Q: The target is an HNH endonuclease from Pseudobutyrivibrio: MSKSIMHQKDGTCYLCMMLKGDYDDHKITEEHHAVFGIANRNLAEHYGLKVYLCPEHHRTGKEAVHRNYKITKYLQEKAQVVFESKYPNESFREIFGKNFKLEDKPPEKKEIPKEPGFRFLEEE

The starting binder is a nanobody: QVQLQESGGGLVQPGGSLRLSCAASGTLFLLNANGWYRQAPGKERELVASINFDDNTKYAESVEGRFTISRDNVKNTLYLQMNSLKPEDTAMYYCRDFPLSSWGQGTQVTVSS

Predicted structure:
Amino acid sequence: MSKSIMHQKDGTCYLCMMLKGDYDDHKITEEHHAVFGIANRNLAEHYGLKVYLCPEHHRTGKEAVHRNYKITKYLQEKAQVVFESKYPNESFREIFGKNFKLEDKPPEKKEIPKEPGFRFLEEE
Amino acid sequence: QVQLQESGGGLVQPGGSLRLSCAASGTLFLLNANGWYRQAPGKERELVASINFDDNTKYAESVEGRFTISRDNVKNTLYLQMNSLKPEDTAMYYCRDFPLSSWGQGTQVTVSS
Repeated sequence: MSKSIMHQKDGTCYLCMMLKGDYDDHKITEEHHAVFGIANRNLAEHYGLKVYLCPEHHRTGKEAVHRNYKITKYLQEKAQVVFESKYPNESFREIFGKNFKLEDKPPEKKEIPKEPGFRFLEEE
Repeated sequence: QVQLQESGGGLVQPGGSLRLSCAASGTLFLLNANGWYRQAPGKERELVASINFDDNTKYAESVEGRFTISRDNVKNTLYLQMNSLKPEDTAMYYCRDFPLSSWGQGTQVTVSS
């Protein structure tokens, strides 16, 4: 089992911390591989692209990664950013077959904003 | 890896001000959730201030209104502005990157007359 390069397994929930400012370190958590896709699970494990989530943010809540595309997208983008910082001589796109980081001007598709709950996106 | 280094501590009189800095080596420190902890001798380490990736901040009740956490994306640096300092604020102050559970070495703040 590889160690995560995104999140220490220490009883914290990644999404509780990042979205809610809840830093309680006594939560029951489950491992989540941050790059979604059948072929990508083993690669995410190999490179440590995984986080630990409470049941609410993993499966059952409105902001759960398995129930909310915006949260899924956010975690995949974070995984790519962290990967490129840790492994600057490797190509995320070639290894995972996708690019989750948006260009400066994403095409006019139905893509969600990168950051949950933000209002800055419309003015800039 | 994120490596963190605190600075800006020192000796100050009650009512004074200090600004702590936490310099990070590594990319995208400011896309994480970060915070400041303190530990006085013989006491448990306590969270003083935190900032999540949306720049939403939280403070311990004992410092609310006196301390301000902020960060500078260009300098990859986390700050703690401490105003109206009291003797009970005397402690070693540590910055933390929450997801990686990375800590700095700490900077001492001493408030005494």

How does it sit?

A: All structures here are predictions, and each verdict on binding comes from scoring them, not from measurement. Numbering is sequential along each chain, not by an antibody scheme.

In the binder's CDR3 loop, Arg96 forms a salt bridge with target Asp10, Phe98 lies against target Met17 and Tyr23, and Pro99 shares a backbone hydrogen bond with target Gln8. CDR2 meets target Met18 through Gly21, plus Tyr23 and Tyr74. CDR1 reaches target Lys78, Val81 and Ser85.

Q: What does Leu31Asp in CDR1 do in the first round?

A: It scores below the starting design, which remains the parent, the design each round builds on. Leu31's backbone hydrogen-bonds to target Lys78, whereas aspartate finds no steady contact. The binder shifts, gaining some CDR3 contacts but losing others from CDR1 and CDR2 to target Val81, Met18 and Tyr74.

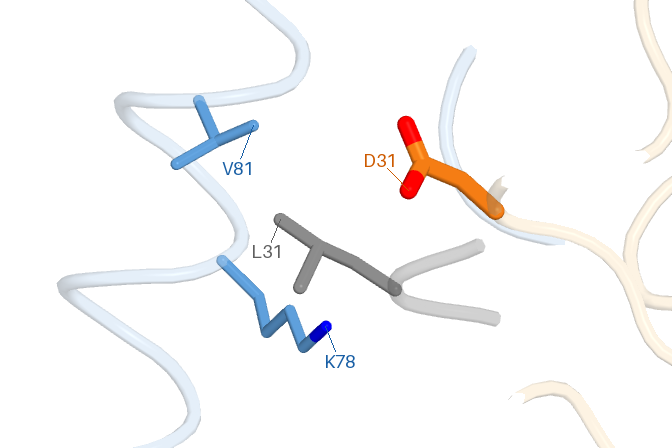
Leu31Asp, with the old side chain in gray, the new one in orange, and target Lys78 and Val81 in blue. These views use one predicted model apiece and draw its polar contacts as dashes; the text follows the consensus of the predictions, so the two can differ.

Q: And Ser101Asn in CDR3?

A: Predicted binding is stronger, and this becomes the parent. Both small polar residues rest against target Gln8, so the contacts do not explain the gain.

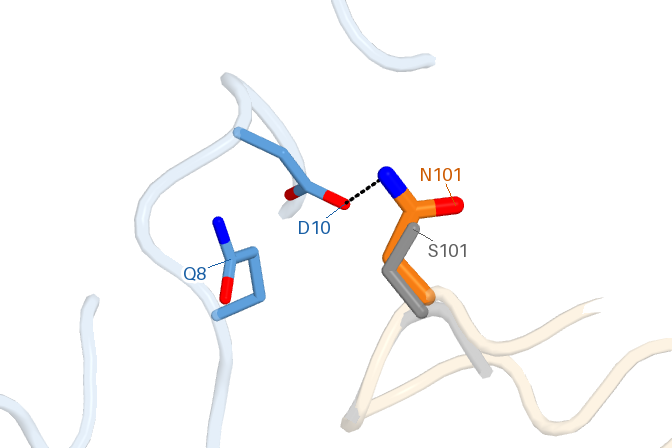
Ser101Asn with target Gln8 and Asp10.

Q: How does Asp54Phe in CDR2 fare?

A: It scores about level with the parent and is not kept. Aspartate has no steady partner, while phenylalanine meets target Leu19. Binder Leu28 loses touch with target Ser85, perhaps offsetting that hydrophobic contact.

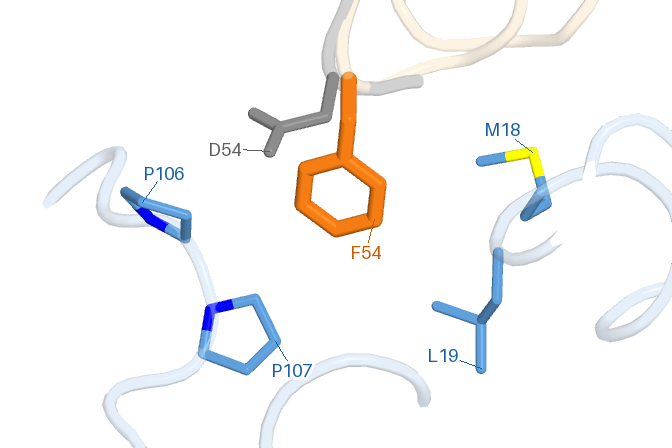
Asp54Phe with target Met18, Leu19, Pro106 and Pro107.

Q: What about Pro99Val in CDR3?

A: It scores below the parent. Valine keeps the backbone bond to target Gln8 and the contact with target Tyr14, but trades target Met17 for His7, while binder Thr27 gains a hydrogen bond to target Ser85. Proline's rigid ring may hold the loop in a more suitable shape.

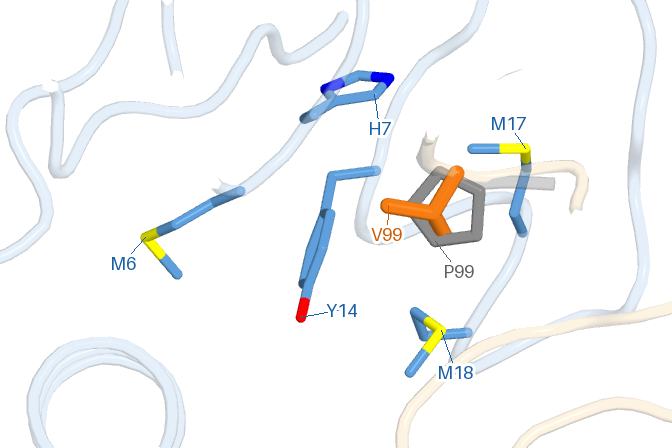
Pro99Val with target His7, Tyr14 and Met17.

Q: What happens with Phe29Ile and Asn34Phe in CDR1, plus Phe53Ser and Asn56Ile in CDR2?

A: Together they score above the parent, and all four carry forward. Where Phe53 leans on target Met18 and Tyr74, serine hydrogen-bonds to that methionine's backbone and to the tyrosine. Ile56 newly grazes target Leu19, and binder positions 29 and 34 have no steady contact before or after. The new hydrogen bonds are a plausible cause, but no substitution is isolated.

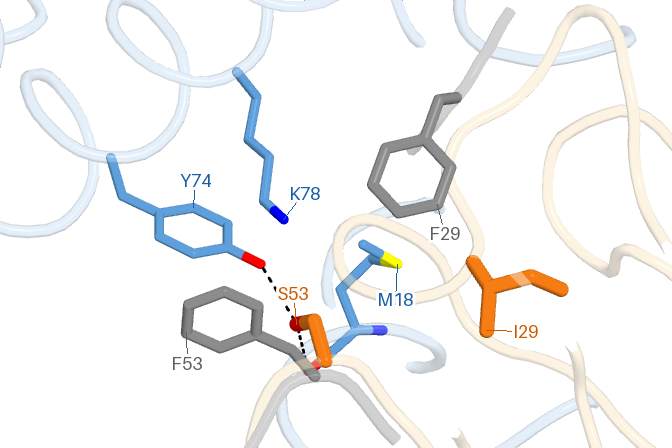
Phe53Ser and Phe29Ile with target Met18, Tyr74 and Lys78.

Q: What does Leu31Asp do on this parent?

A: This time predicted binding is stronger, and the substitution is kept. The backbone bond to target Lys78 survives, though contact with target Val81 goes. Binder Asn52 gains contact with target Gly21, and Ser53 settles against target Met18 with a backbone-to-backbone hydrogen bond. A negative charge may suit the nearby lysine, but the contrast with the first round suggests that the benefit depends on the rest of the binder.

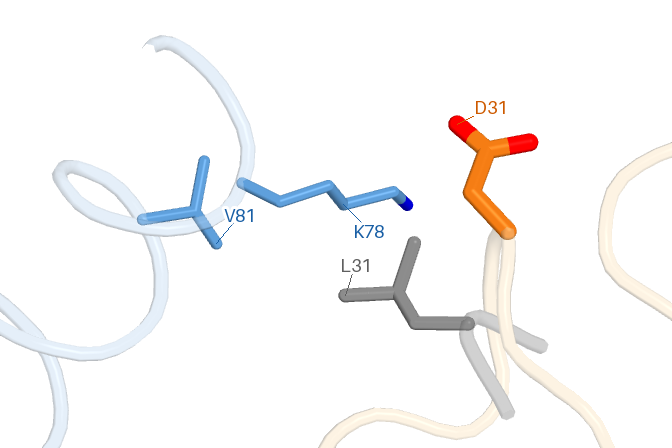
Leu31Asp with target Lys78 and Val81.

Q: And Asn101Tyr in CDR3?

A: The variant scores below the parent. Tyrosine touches target Gln8 as asparagine does, but binder Asn52 loses its hydrogen bond to the backbone of target Met17. The larger ring may disturb how the binder sits.

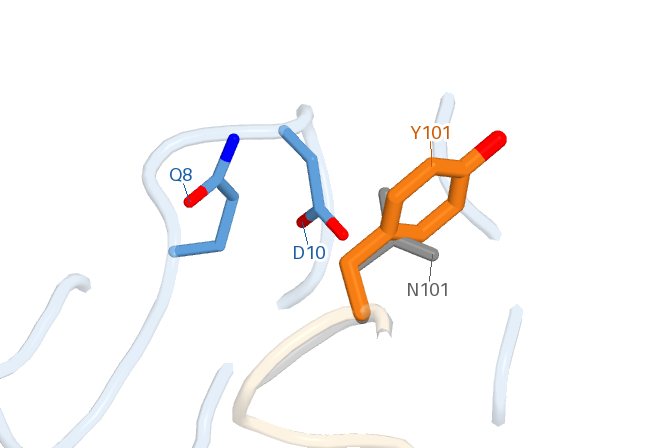
Asn101Tyr with target Gln8 and Asp10.

Q: How about Asn32Tyr in CDR1?

A: Predicted binding is weaker. Asparagine only brushes target Met18, whereas tyrosine lies against target Met18 and Val82, and binder Asp31 gains a salt bridge to target Lys78. These added contacts leave the decline unexplained.

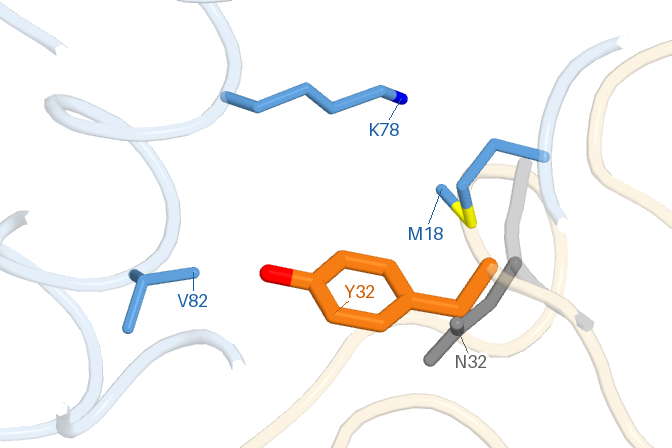
Asn32Tyr with target Met18, Lys78 and Val82.

Q: What comes of Ser50Met and Asn52Trp in CDR2, with Pro99Met and Asn101Tyr in CDR3?

A: They score far below the parent, and the binder cannot be placed reliably. In the parent, Ser50 touches target Tyr23, Asn52 hydrogen-bonds to the backbone of target Met17 and Met18, and Pro99 and Asn101 meet target Gln8. Larger side chains may crowd these sites, though no single one can be blamed.

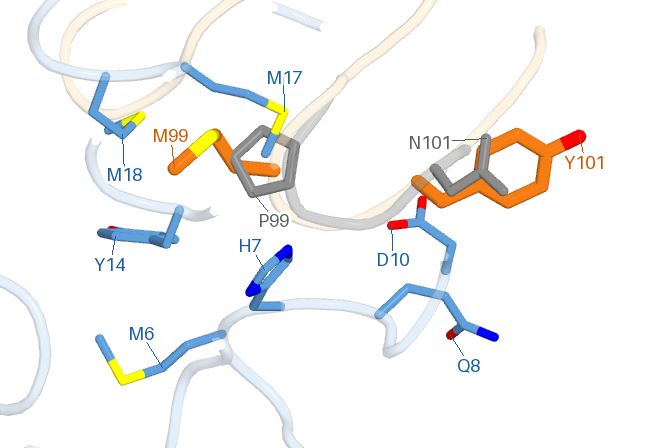
Pro99Met and Asn101Tyr, laid onto the parent's pose, with target Gln8, Asp10, Tyr14 and Met17.

Q: And Ala33Asp, Ile51Leu, Phe98Leu and Leu100Val, spread across all three loops?

A: Predicted binding is much weaker, with no trustworthy pose to inspect. The parent's Ala33 lightly touches target Met17, Met18 and Tyr23, and Ile51 skims that tyrosine. Phe98 covers target Met17 and Tyr23, and Leu100 meets target Met6. Adding a charge beside this largely hydrophobic surface while trimming its partners could be the cost.

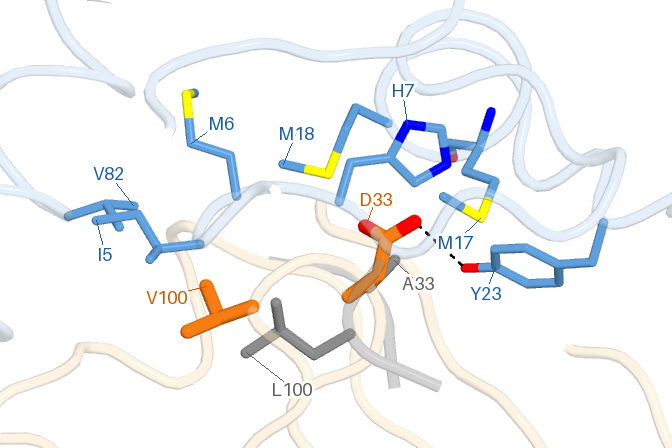
Ala33Asp and Leu100Val with target Met6, Met17, Met18 and Tyr23.

Q: What about Ile56Arg in CDR2, with Phe98His, Pro99Ile and Leu100Val in CDR3?

A: This set scores far below the parent. Arg56 gives up target Lys20 and only grazes Leu19, His98 keeps target Tyr23 but not Met17, and Val100 scarcely reaches target Met6. Ile99 adds target His7 and Met18, but the binder shifts and Arg96 loses its salt bridge to target Asp10. The losses seem to outweigh the gains, with each substitution's share unknown.

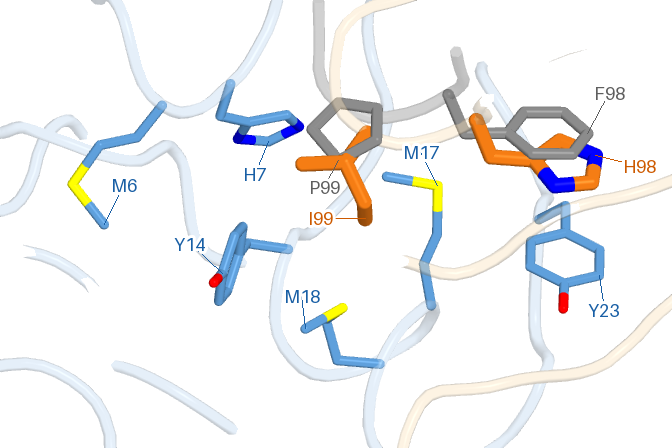
Pro99Ile and Phe98His with target His7, Tyr14, Met17, Met18 and Tyr23.

Q: How does Asn32Trp in CDR1 compare?

A: Its predicted binding is weaker than the parent's. Like tyrosine, tryptophan turns a light touch on target Met18 into packing against target Met18 and Val82, and binder Asp31 gains a salt bridge to target Lys78. Here binder Pro99 also loses target Met17, and Ser53's bonding to target Met18 changes. Both results suggest that a large ring fits poorly at this position.

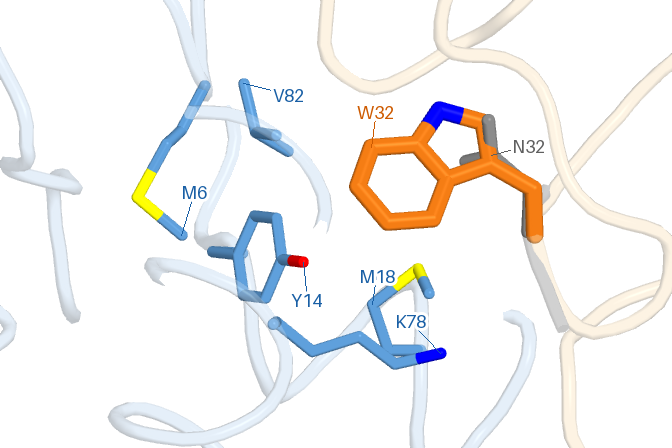
Asn32Trp with target Met18, Lys78 and Val82.

Q: And Ser53Gly in CDR2?

A: Predicted binding is essentially unchanged, and the parent stays. Serine hydrogen-bonds to target Met18 and Tyr74, while glycine only skims the methionine. Those bonds therefore seem to add little, or glycine's flexibility makes up for them.

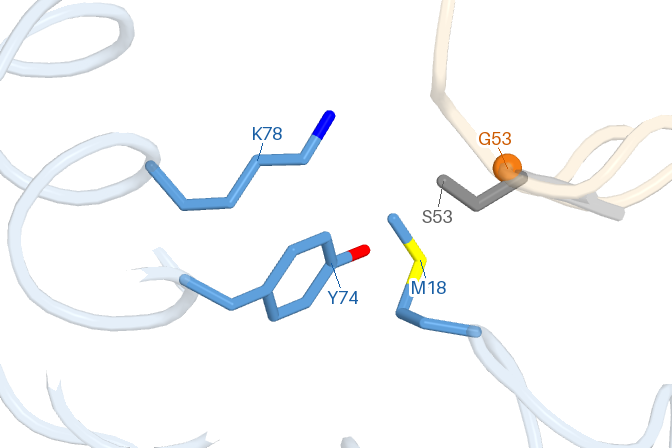
Ser53Gly with target Met18, Tyr74 and Lys78.

Q: What does Phe98Trp in CDR3 do?

A: It scores far below the parent. Both rings lie against target Met17 and Tyr23, and binder Leu100 gains contact with target His7. The contacts do not account for the drop, though the larger ring may match this surface less well.

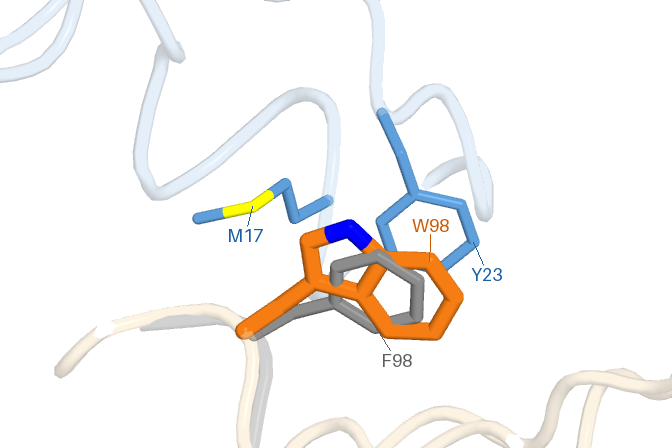
Phe98Trp with target Met17 and Tyr23.

Q: What about Leu28Ala and Asp31Val in CDR1, with Arg96Glu and Leu100Ile in CDR3?

A: The result is much weaker predicted binding. Glu96 loses arginine's salt bridge to target Asp10, and Val31 exchanges the backbone bond to target Lys78 for contact with target Val81. Ala28 loses a faint touch on that valine, while Ile100 keeps target Met6. CDR2 also loses contacts with target Met17, Met18 and Lys20. Reversing the charge opposite an aspartate is a likely contributor, but it is not isolated.

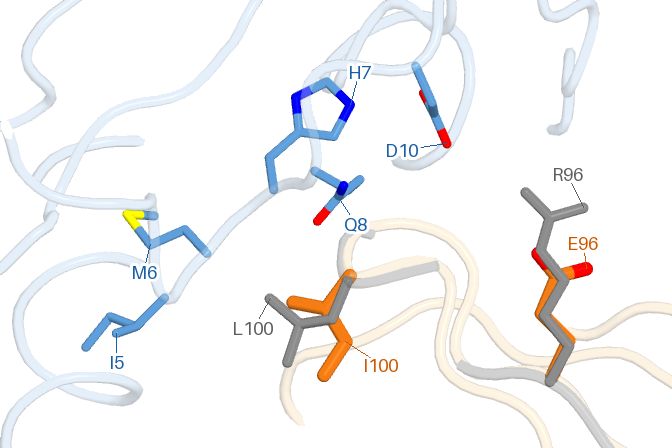
Leu100Ile and Arg96Glu with target Met6, Gln8 and Asp10.

Q: How does Phe98Val fare?

A: The design scores far below the parent. Valine still touches target Met17 and Tyr23, but probably cannot cover them as a flat ring does. CDR1 gains contacts with target Val81 and Ser85, while binder Asn52 loses its bond to target Met17 and Ile56 leaves target Lys20.

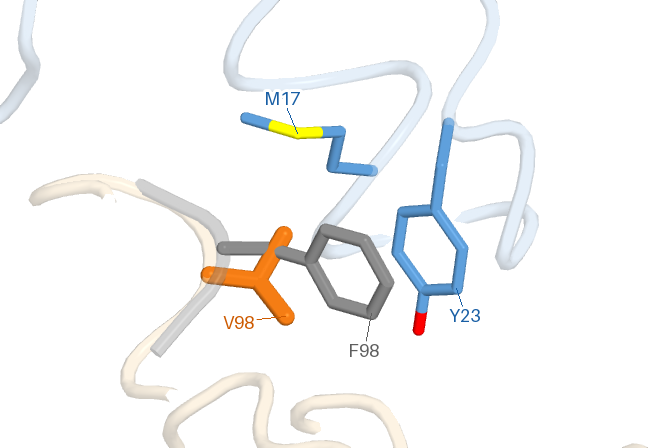
Phe98Val with target Met17 and Tyr23.

Q: And Phe98Ile?

A: Predicted binding is weaker, so phenylalanine stays. Isoleucine retains target Tyr23 but loses target Met17, suggesting that hydrophobicity alone is not enough here.

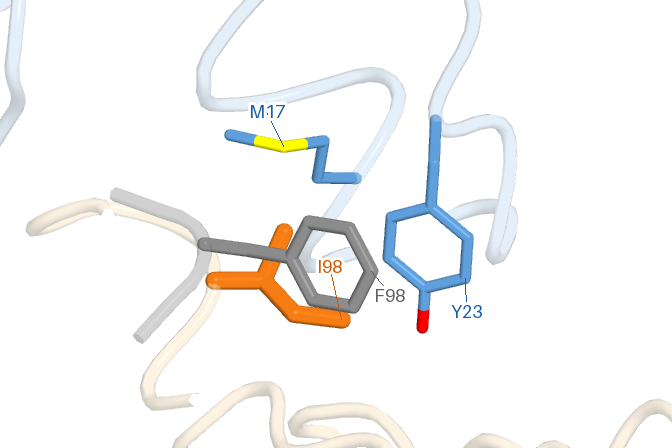
Phe98Ile with target Met17 and Tyr23.

Q: Which design is best overall?

A: The parent from the sixth round, carrying Phe29Ile, Leu31Asp, Asn34Phe, Phe53Ser, Asn56Ile and Ser101Asn. It scores far above the start, and its interface is confidently predicted.

Its sequence is: QVQLQESGGGLVQPGGSLRLSCAASGTLILDNAFGWYRQAPGKERELVASINSDDITKYAESVEGRFTISRDNVKNTLYLQMNSLKPEDTAMYYCRDFPLNSWGQGTQVTVSS

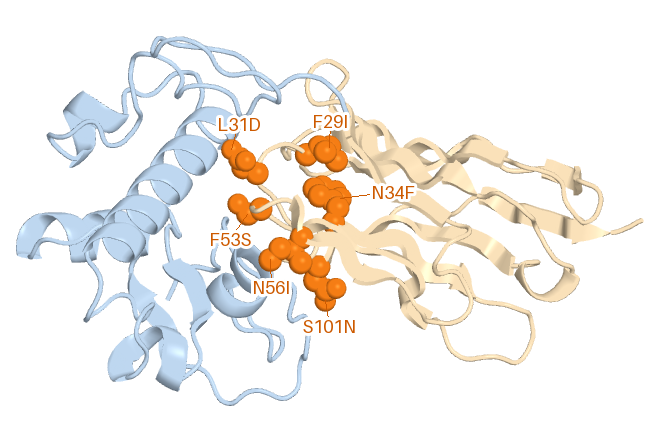
The whole final complex, with the target pale blue, the binder pale orange, and side chains that differ from the start as orange spheres.

Q: What does this target want from a binder?

A: The predictions most clearly favor phenylalanine at binder position 98, against target Met17 and Tyr23, over both a larger ring and branched side chains. They prefer proline to valine at 99, beside target Gln8 and Tyr14, and asparagine to serine or tyrosine at 101. They also appear to favor positive Arg96 opposite target Asp10, hydrophobic Leu100 on target Met6, and compact, polar Asn52 on the backbone of target Met17 and Met18, though these change only in groups.

Binder position 53 accepts serine or glycine, and Asp31 near target Lys78 is favored only with the earlier substitutions in place. The predictions argue against large aromatics at binder position 32, even though they add contacts, and against replacing several central interface residues at once.